Client: My target is Immunity protein 50 from Clostridia, possibly just one domain of it.

Target sequence: MWYDGIDRNTFIKQIYTKVPELLNVRIDAISLKRDGTEVSVVFDMPVYPDNPPEKWNGNNTVSIEISFFVISEFKLEMKDRYMYGNIDIFSHESKIKIVVDGSILCSFVAEAAVIQRMSAYIDTEI

Starting nanobody: EVQLVESGGGVVQPGGSLRLSCVASRINSRLIVMAWYRQTPGNQRDWLATIRIDGYARYADSVKGRFTVSRDNAKNTVYLQMNSLRPEDTALYYCRDLLWFYWGQGTLVTVSS

The two are predicted to dock like this:
């Protein structure tokens, strides 16, 4: 699963019976920070949780932020100002590989990752 | 430098099958994350499937159940098995290395009677 190598992944496993694949998701931000040693990716989950916490009642969309650390081999190519795509996150050779493929192309390697936050909101355009 | 070479395209009748191959010819023997796309004239390239080095695959809804991506790591090759082909599958098919952003030159598939 894409979240297996990401720290603080217990909550996402509790709110979904089956955590969805990240196919054609809306990407809100990709941020390169601290001289390129940290990347933050913010996107909307493609499916609303089937077991959400009560504080999320009345919402229809979940935003998630994942921080990646000790970055190398960062590449980004933008073809459109609307950011969407497939997100693939997996471990290989004791590193985390991240690939975004859609209206933007992004790839990088990280040594660590953490789910920084998950929050719910109402998206009136779905 | 890395070169990706697609092959296996051709003319096939509706309902038929084709198997496409994508071989990395020189530098990159690992093909860590590979994808297949197709393109019709005047349109952008459509993503079809992605496969990781461990064999984990994901598919676009438009081809799920008809197309299967696979790999042979010993041969440094990725395959696209296309079954139950339809006229709308007629396109130029490309493979791509998603880690390094390399494209192949494409192989033409024509589905017509």
């Amino acid at each position: 699963m894409w979240y297996d190598g990401i720290d603080r992944n217990t909550f996402i496993k509790q709110i979904y019976t089956k955590v969805p694949e990240l196919l054609n998701v809306r990407i809100d931000a990709i941020s390169l920070k601290r001289d390129g040693t940290e990347v933050s990716v913010v996107f909307d989950m493609p499916v609303y949780p089937d077991n959400p916490p009560e504080k999320w009642n009345g919402n229809n969309t979940v935003s998630i932020e994942i921080s990646f650390f000790v970055i190398s081999e960062f590449k980004l190519e933008m073809k459109d100002r609307y950011m969407y795509g497939n997100i693939d996150i997996f471990s290989h050779e004791s590193k985390i590989k991240i690939v975004v493929d859609g209206s933007i192309l992004c790839s990088f390697v990280a040594e660590a990752a953490v789910i920084q936050r998950m929050s719910a909101y109402i998206d009136t355009e779905i | 430098e890395v070169q990706l070479v697609e092959s296996g395209g051709g003319v096939v009748q509706p309902g038929g099958s084709l198997r496409l191959s994508c071989v990395a010819s020189r530098i990159n023997s690992r093909l860590i994350v590979m994808a297949w796309y197709r393109q019709t004239p005047g349109n952008q390239r459509d993503w079809l499937a992605t496969i990781r080095i461990d064999g984990y695959a994901r598919y676009a809804d438009s081809v799920k159940g008809r197309f299967t991506v696979s790999r042979d790591n010993a041969k440094n090759t990725v395959y696209l098995q296309m079954n139950s082909l339809r006229p709308e599958d007629t396109a130029l098919y490309y493979c791509r290395d998603l880690l390094w952003f390399y494209w192949g030159q494409g192989t033409l598939v024509t589905v017509s009677s």

Where is the site?

Consultant: Mostly on strands, where the target's Phe90, Val99 and Leu105 lie among charged residues such as Lys75, Asp88 and Asp101. Numbering is sequential along each chain, not by an antibody scheme. All structures and outcomes here are computed predictions, untested by experiment.

Client: How does Arg52Asn, in CDR2, affect the bound state?

Consultant: It is predicted to be greatly destabilised. Arg52 forms a salt bridge with the target's Asp88 and rests against Phe90. Short, neutral asparagine probably cannot do both, though no reliable pose emerges to show this.

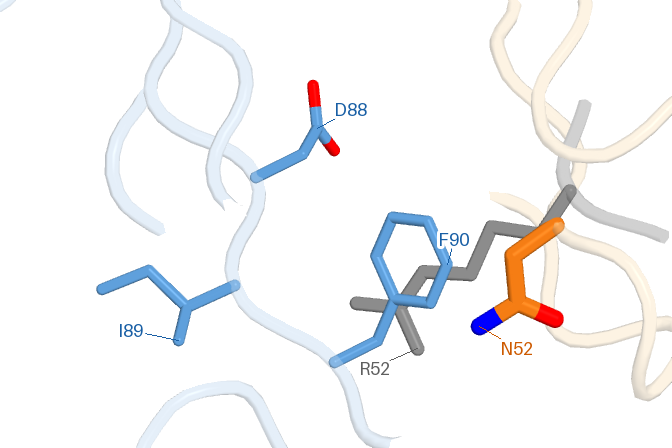
Arg52Asn near Asp88 and Phe90, with old side chains gray, new ones orange and target residues blue. The close-ups each come from a single predicted structure, whose polar contacts are dashed; the discussion ignores those that don't recur across predictions.

Client: Is the CDR3 variant Leu99Phe a stronger binder?

Consultant: Yes, predicted stronger, and it becomes the baseline. Leucine makes backbone hydrogen bonds to the target's Lys75 and Ser107. Phenylalanine keeps the latter and lies against Glu73, Ser107, Phe108 and Val109, so its broad ring probably covers surface that leucine leaves bare.

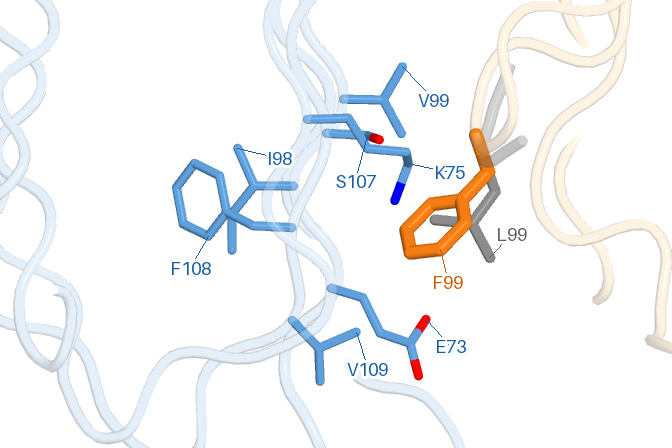
Leu99Phe with Glu73, Ser107, Phe108 and Val109.

Client: Does Ile53Leu, in CDR2, make a better binder?

Consultant: No, a worse one in the prediction. Both isomers touch the target's His92, while the binder's Ile32 loses Lys97. Branching may matter, but the contacts leave the cause unclear.

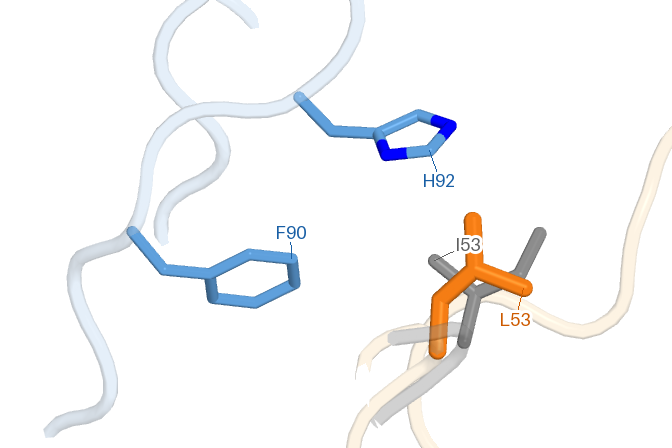
Ile53Leu beside Phe90 and His92.

Client: Which way do Ile32Thr in CDR1 and Leu98Arg in CDR3 shift affinity?

Consultant: Sharply downward, by prediction. Threonine retains the target's Lys97. Arginine trades leucine's contact with Val99 for a salt bridge to Asp101, which loses its hydrogen bond to the binder's Tyr37. Crowding is plausible, but this variant cannot separate the replacements.

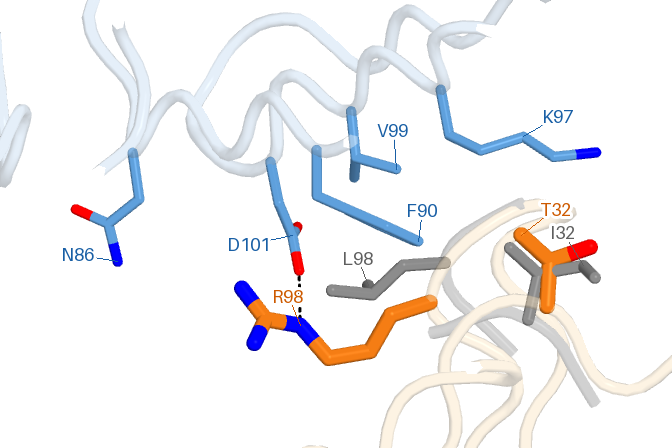
Ile32Thr and Leu98Arg with Lys97, Val99 and Asp101.

Client: What do Arg30Asp in CDR1 and Trp100Asn in CDR3 do to the bound state?

Consultant: They are predicted to stabilise it, and both join the baseline. The contacts hardly explain why: a salt bridge to the target's Glu93 becomes a like-charge pairing, and asparagine only grazes Lys75, where tryptophan touches both it and Glu73. The binder's Ile32 does regain contact with Phe90.

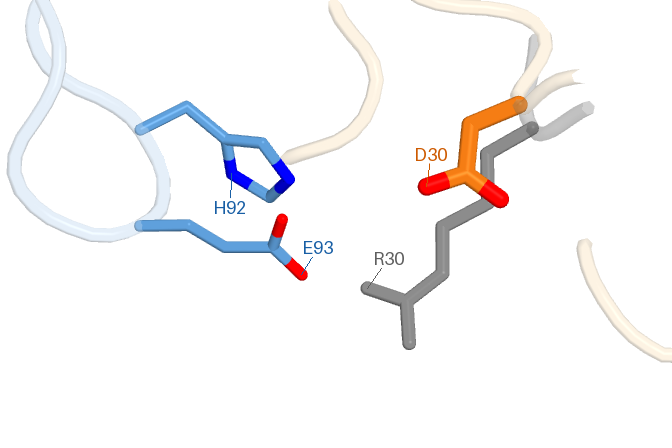
Arg30Asp near His92 and Glu93.

Client: Is the variant with Arg96Phe and Asn100Trp, both in CDR3, stronger?

Consultant: No, predicted weaker. Phenylalanine keeps the target's Leu105 and removes a like charge near Lys79, but gives up the salt bridge to Asp101. Tryptophan returns to Glu73. Either replacement could be responsible.

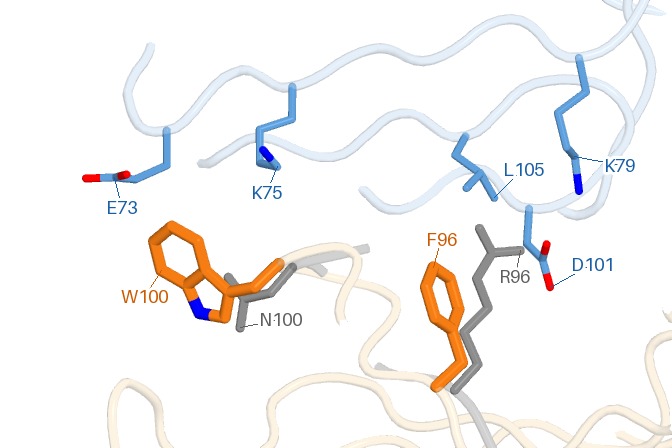
Arg96Phe and Asn100Trp with Glu73, Lys79, Asp101 and Leu105.

Client: Does Leu98Ala improve the binder?

Consultant: Yes, in the model, so it enters the baseline. Alanine lets go of the target's Val99 but still touches Asp101. The binder's Arg96 now settles against Asp101, clear of Lys79, and its Ile53 reaches Phe90. A smaller side chain may let the surfaces seat better.

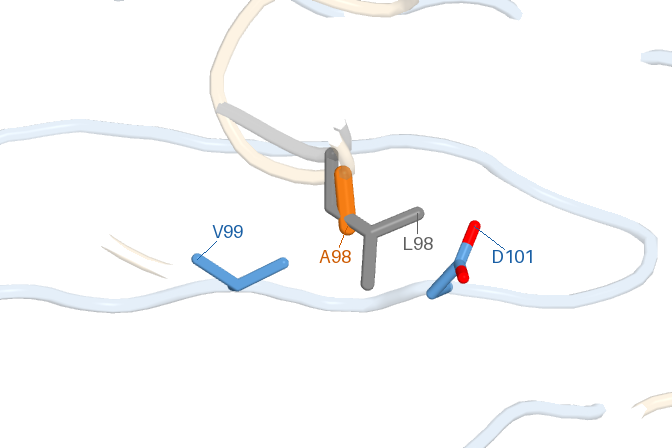
Leu98Ala beside Val99 and Asp101.

Client: Where does Arg52Tyr move affinity?

Consultant: Downward, the model predicts. Tyrosine still meets the target's Phe90, but a hydrogen bond replaces the salt bridge to Asp88, and the binder's Tyr56 loses Glu21. As with asparagine, the missing positive charge is a likely cause.

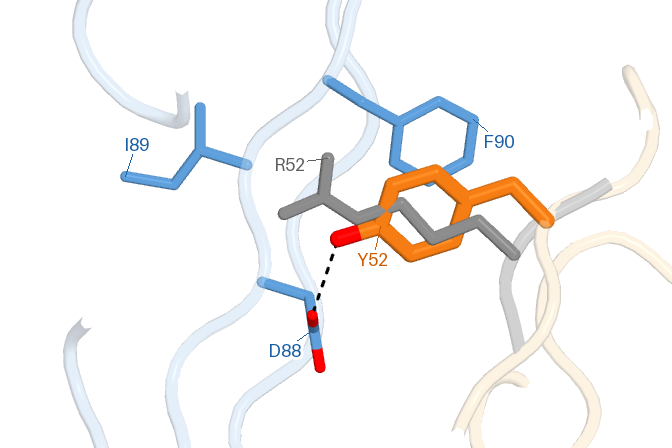
Arg52Tyr beside Asp88 and Phe90.

Client: How does the bound state respond to Asp54Arg, in CDR2?

Consultant: It is predicted to be destabilised. Aspartate only brushes the target's Phe90, whereas arginine leans on His92. Meanwhile the binder's Ile53 loses Phe90 and its Arg58 loses a salt bridge to Asp88, suggesting a disturbed loop.

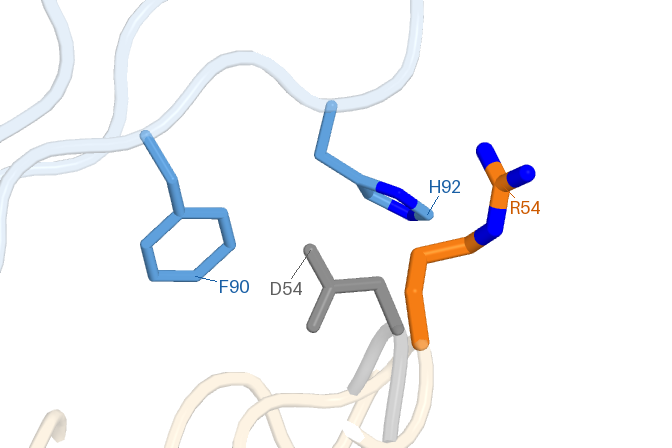
Asp54Arg near Phe90 and His92.

Client: Does the CDR2 variant Tyr56Met bind more strongly?

Consultant: No, it is expected to bind about as well, so the baseline stands. Tyrosine touches and hydrogen-bonds to the target's Glu21, while methionine finds no lasting partner. That loop contact seems dispensable.

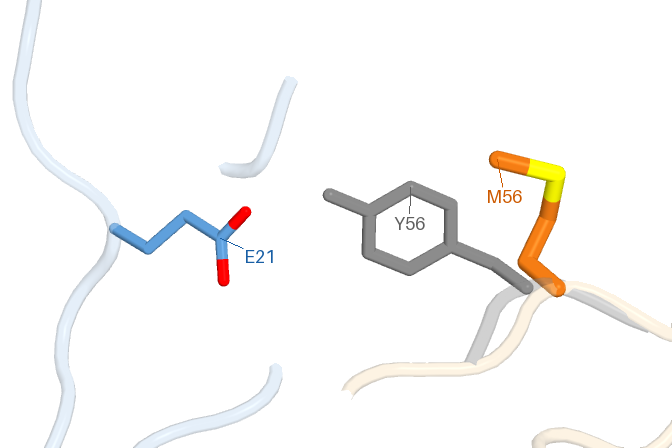
Tyr56Met near Glu21.

Client: Is the binder better with Arg58Thr, also in CDR2?

Consultant: No, predicted to be no different, and it is not kept. Arginine forms salt bridges with the target's Glu21 and Asp88, touches Leu23 and hydrogen-bonds to the Ile87 backbone. Threonine merely touches Glu21. Exposed salt bridges often add little, since water competes for the charges.

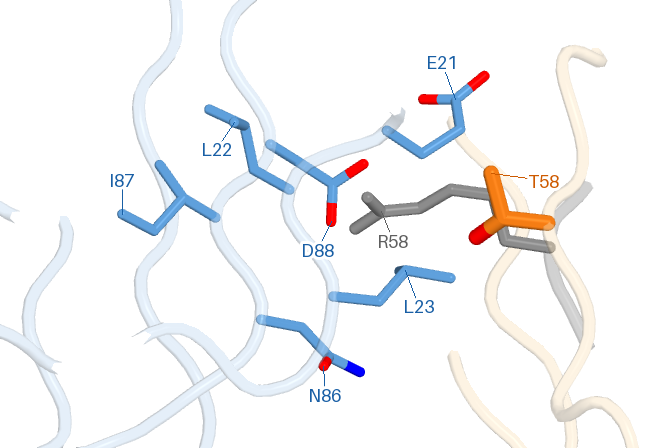
Arg58Thr with Glu21, Leu23, Ile87 and Asp88.

Client: Predict how Phe101Ile, in CDR3, shifts affinity.

Consultant: Affinity likely drops steeply. The ring spans the target's Lys75, Leu76, Glu77, Leu105 and Cys106, and isoleucine retains only Leu105. Hydrophobicity alone seems insufficient without the reach to cover neighbouring strands.

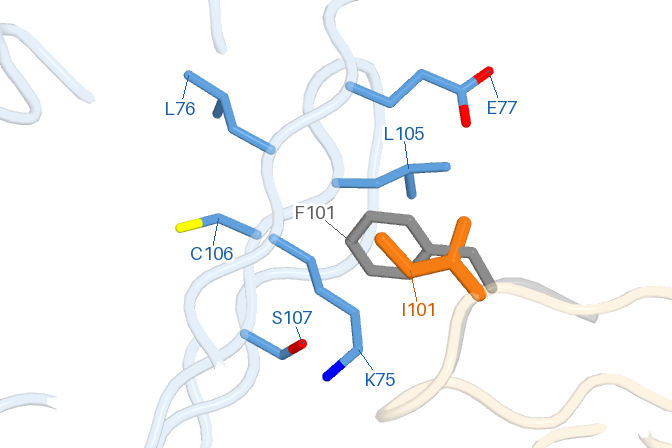
Phe101Ile with Lys75, Leu76, Glu77, Leu105 and Cys106.

Client: What is the impact of Val33Lys, in CDR1, on the bound state?

Consultant: The prediction is destabilisation. Valine sits against the target's Phe90 and Val99. Lysine keeps Val99 and gains a salt bridge to Asp88, but both it and the binder's Ile32 lose Phe90. The charge pair apparently cannot repay that nonpolar contact.

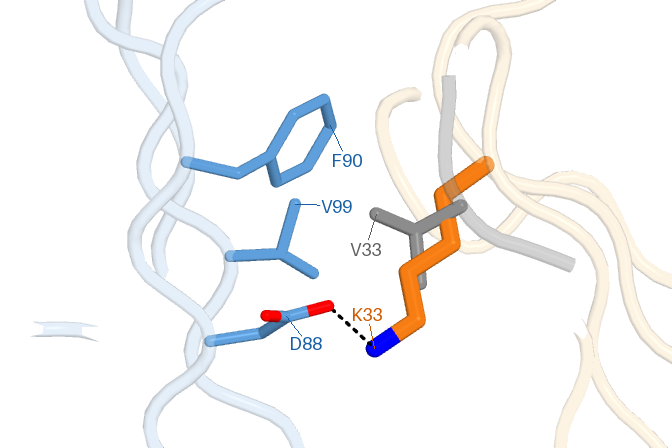
Val33Lys with Asp88, Phe90 and Val99.

Client: Do Ile53Thr and Ala98Leu give a stronger binder?

Consultant: No, a far weaker one by prediction. Threonine holds the target's His92 but loses Phe90. Leucine regains Val99, while the binder's Arg96 again lies near Lys79. Undoing the favourable alanine probably contributes, though threonine's share is unknown.

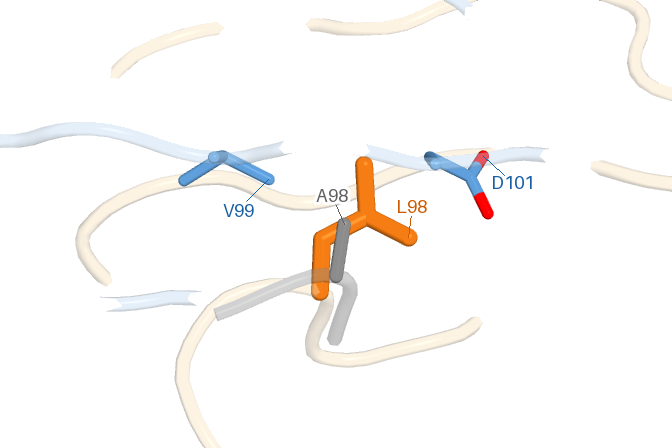
Ala98Leu beside Val99 and Asp101.

Client: Do Arg58Trp and Asn100Gly make it a better binder?

Consultant: No, much worse in the model. Tryptophan lies against the target's Leu23 and Asp88 without arginine's polar bonds, and the framework's Trp47 loses Leu23. Glycine, like asparagine, scarcely meets Lys75. Since threonine is tolerated at 58, tryptophan's bulk or glycine's flexibility is likelier to blame than lost charge.

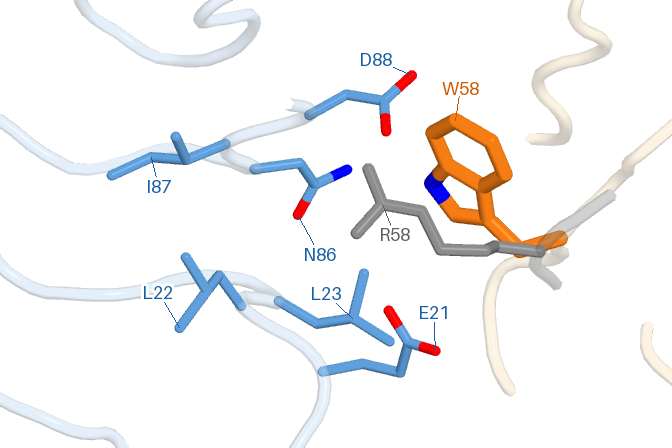
Arg58Trp with Glu21, Leu23, Ile87 and Asp88.

Client: Which direction does Ile32Thr take affinity on its own?

Consultant: Neither; affinity is likely unchanged, and the baseline stays. Both branched side chains touch the target's Phe90 and Lys97. This points to Leu98Arg as the problem in the earlier pair, although the baseline has since changed.

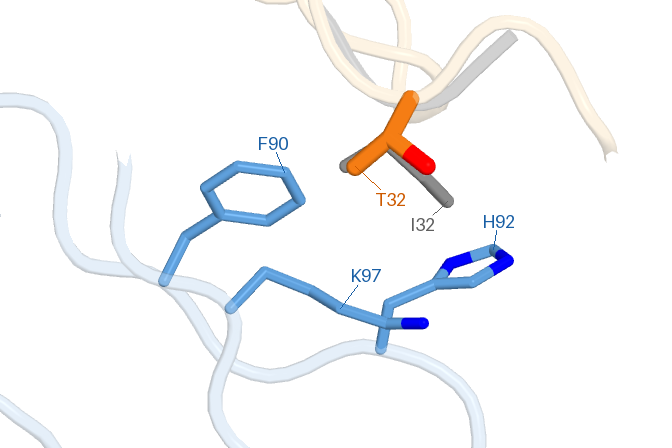
Ile32Thr beside Phe90 and Lys97.

Client: How would you characterise the bound state with Asp30His?

Consultant: Essentially unaltered in the prediction, so aspartate remains. Histidine removes the like charge near the target's Glu93 but makes no stable contact. That repulsion seems to cost little.

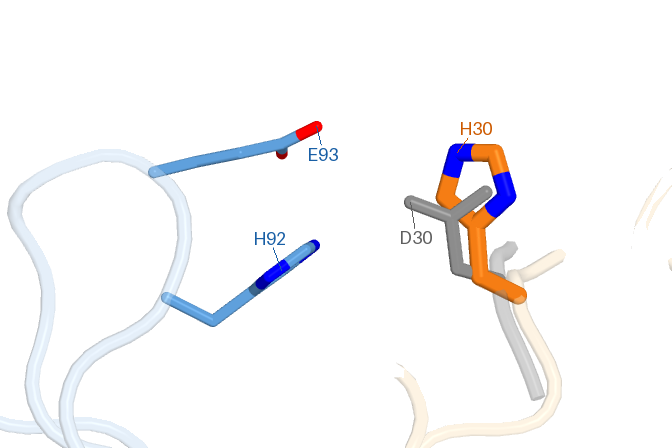
Asp30His near His92 and Glu93.

Client: Is the CDR2 variant with Thr50Ile and Ile53Tyr stronger?

Consultant: No, predicted far weaker. Position 50 hardly reaches the target's Asp88 either way. Tyrosine keeps Phe90 and His92 and adds a hydrogen bond to the Ser91 backbone, but the binder's Ile32 shifts from Lys97 to His92. The ring may displace its neighbours, though either replacement could be at fault.

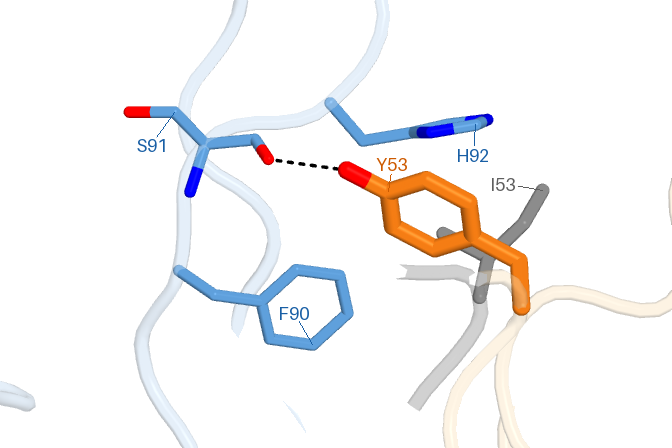
Ile53Tyr with Phe90, Ser91 and His92.

Client: Do Arg58Gln and Phe101Gln improve the binder?

Consultant: No, they are predicted to make it much worse. Gln58 offers just a hydrogen bond to the target's Glu21, and Gln101 retains only Leu105. The earlier single replacements at these positions suggest that losing the ring is the main cost.

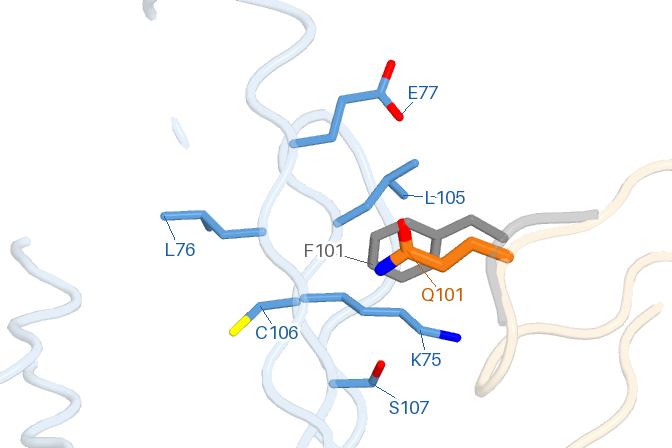
Phe101Gln with Lys75, Glu77, Leu105 and Cys106.

Client: Which design comes out best overall?

Consultant: The one carrying Arg30Asp, Leu98Ala, Leu99Phe and Trp100Asn. It is predicted to bind far better than the start, with a confidently modelled interface.

Final sequence: EVQLVESGGGVVQPGGSLRLSCVASRINSDLIVMAWYRQTPGNQRDWLATIRIDGYARYADSVKGRFTVSRDNAKNTVYLQMNSLRPEDTALYYCRDAFNFYWGQGTLVTVSS

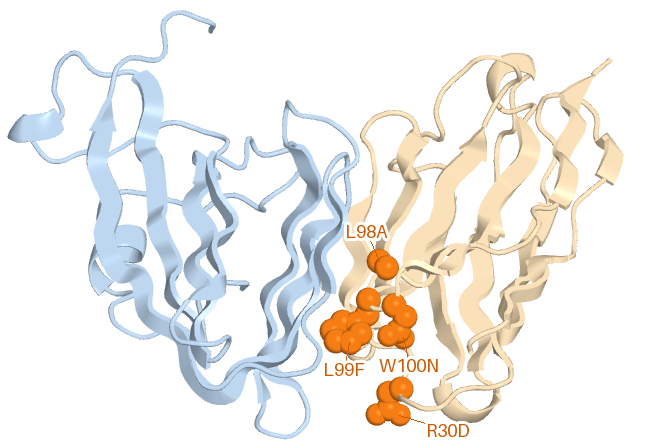
The final complex, target pale blue and binder pale orange, with side chains that differ from the start as orange spheres.

Client: What does this target want from a binder?

Consultant: The predictions favour aromatic rings at binder positions 99 and 101, lying across the target's strands, with small alanine at 98. They favour arginine at 52, meeting the target's Asp88 and Phe90, and compact nonpolar Val33 and Ile53 around that same ring. The binder's Arg96, paired with Asp101, may also help. Positions 30, 32, 56 and 58 each tolerate a replacement, and 100 needs little contact.

The predictions argue against removing the charge at 52 or the ring at 101, enlarging 98, or putting long positive side chains at 33 or 54. Here, an extra salt bridge appears a poor trade for a close fit.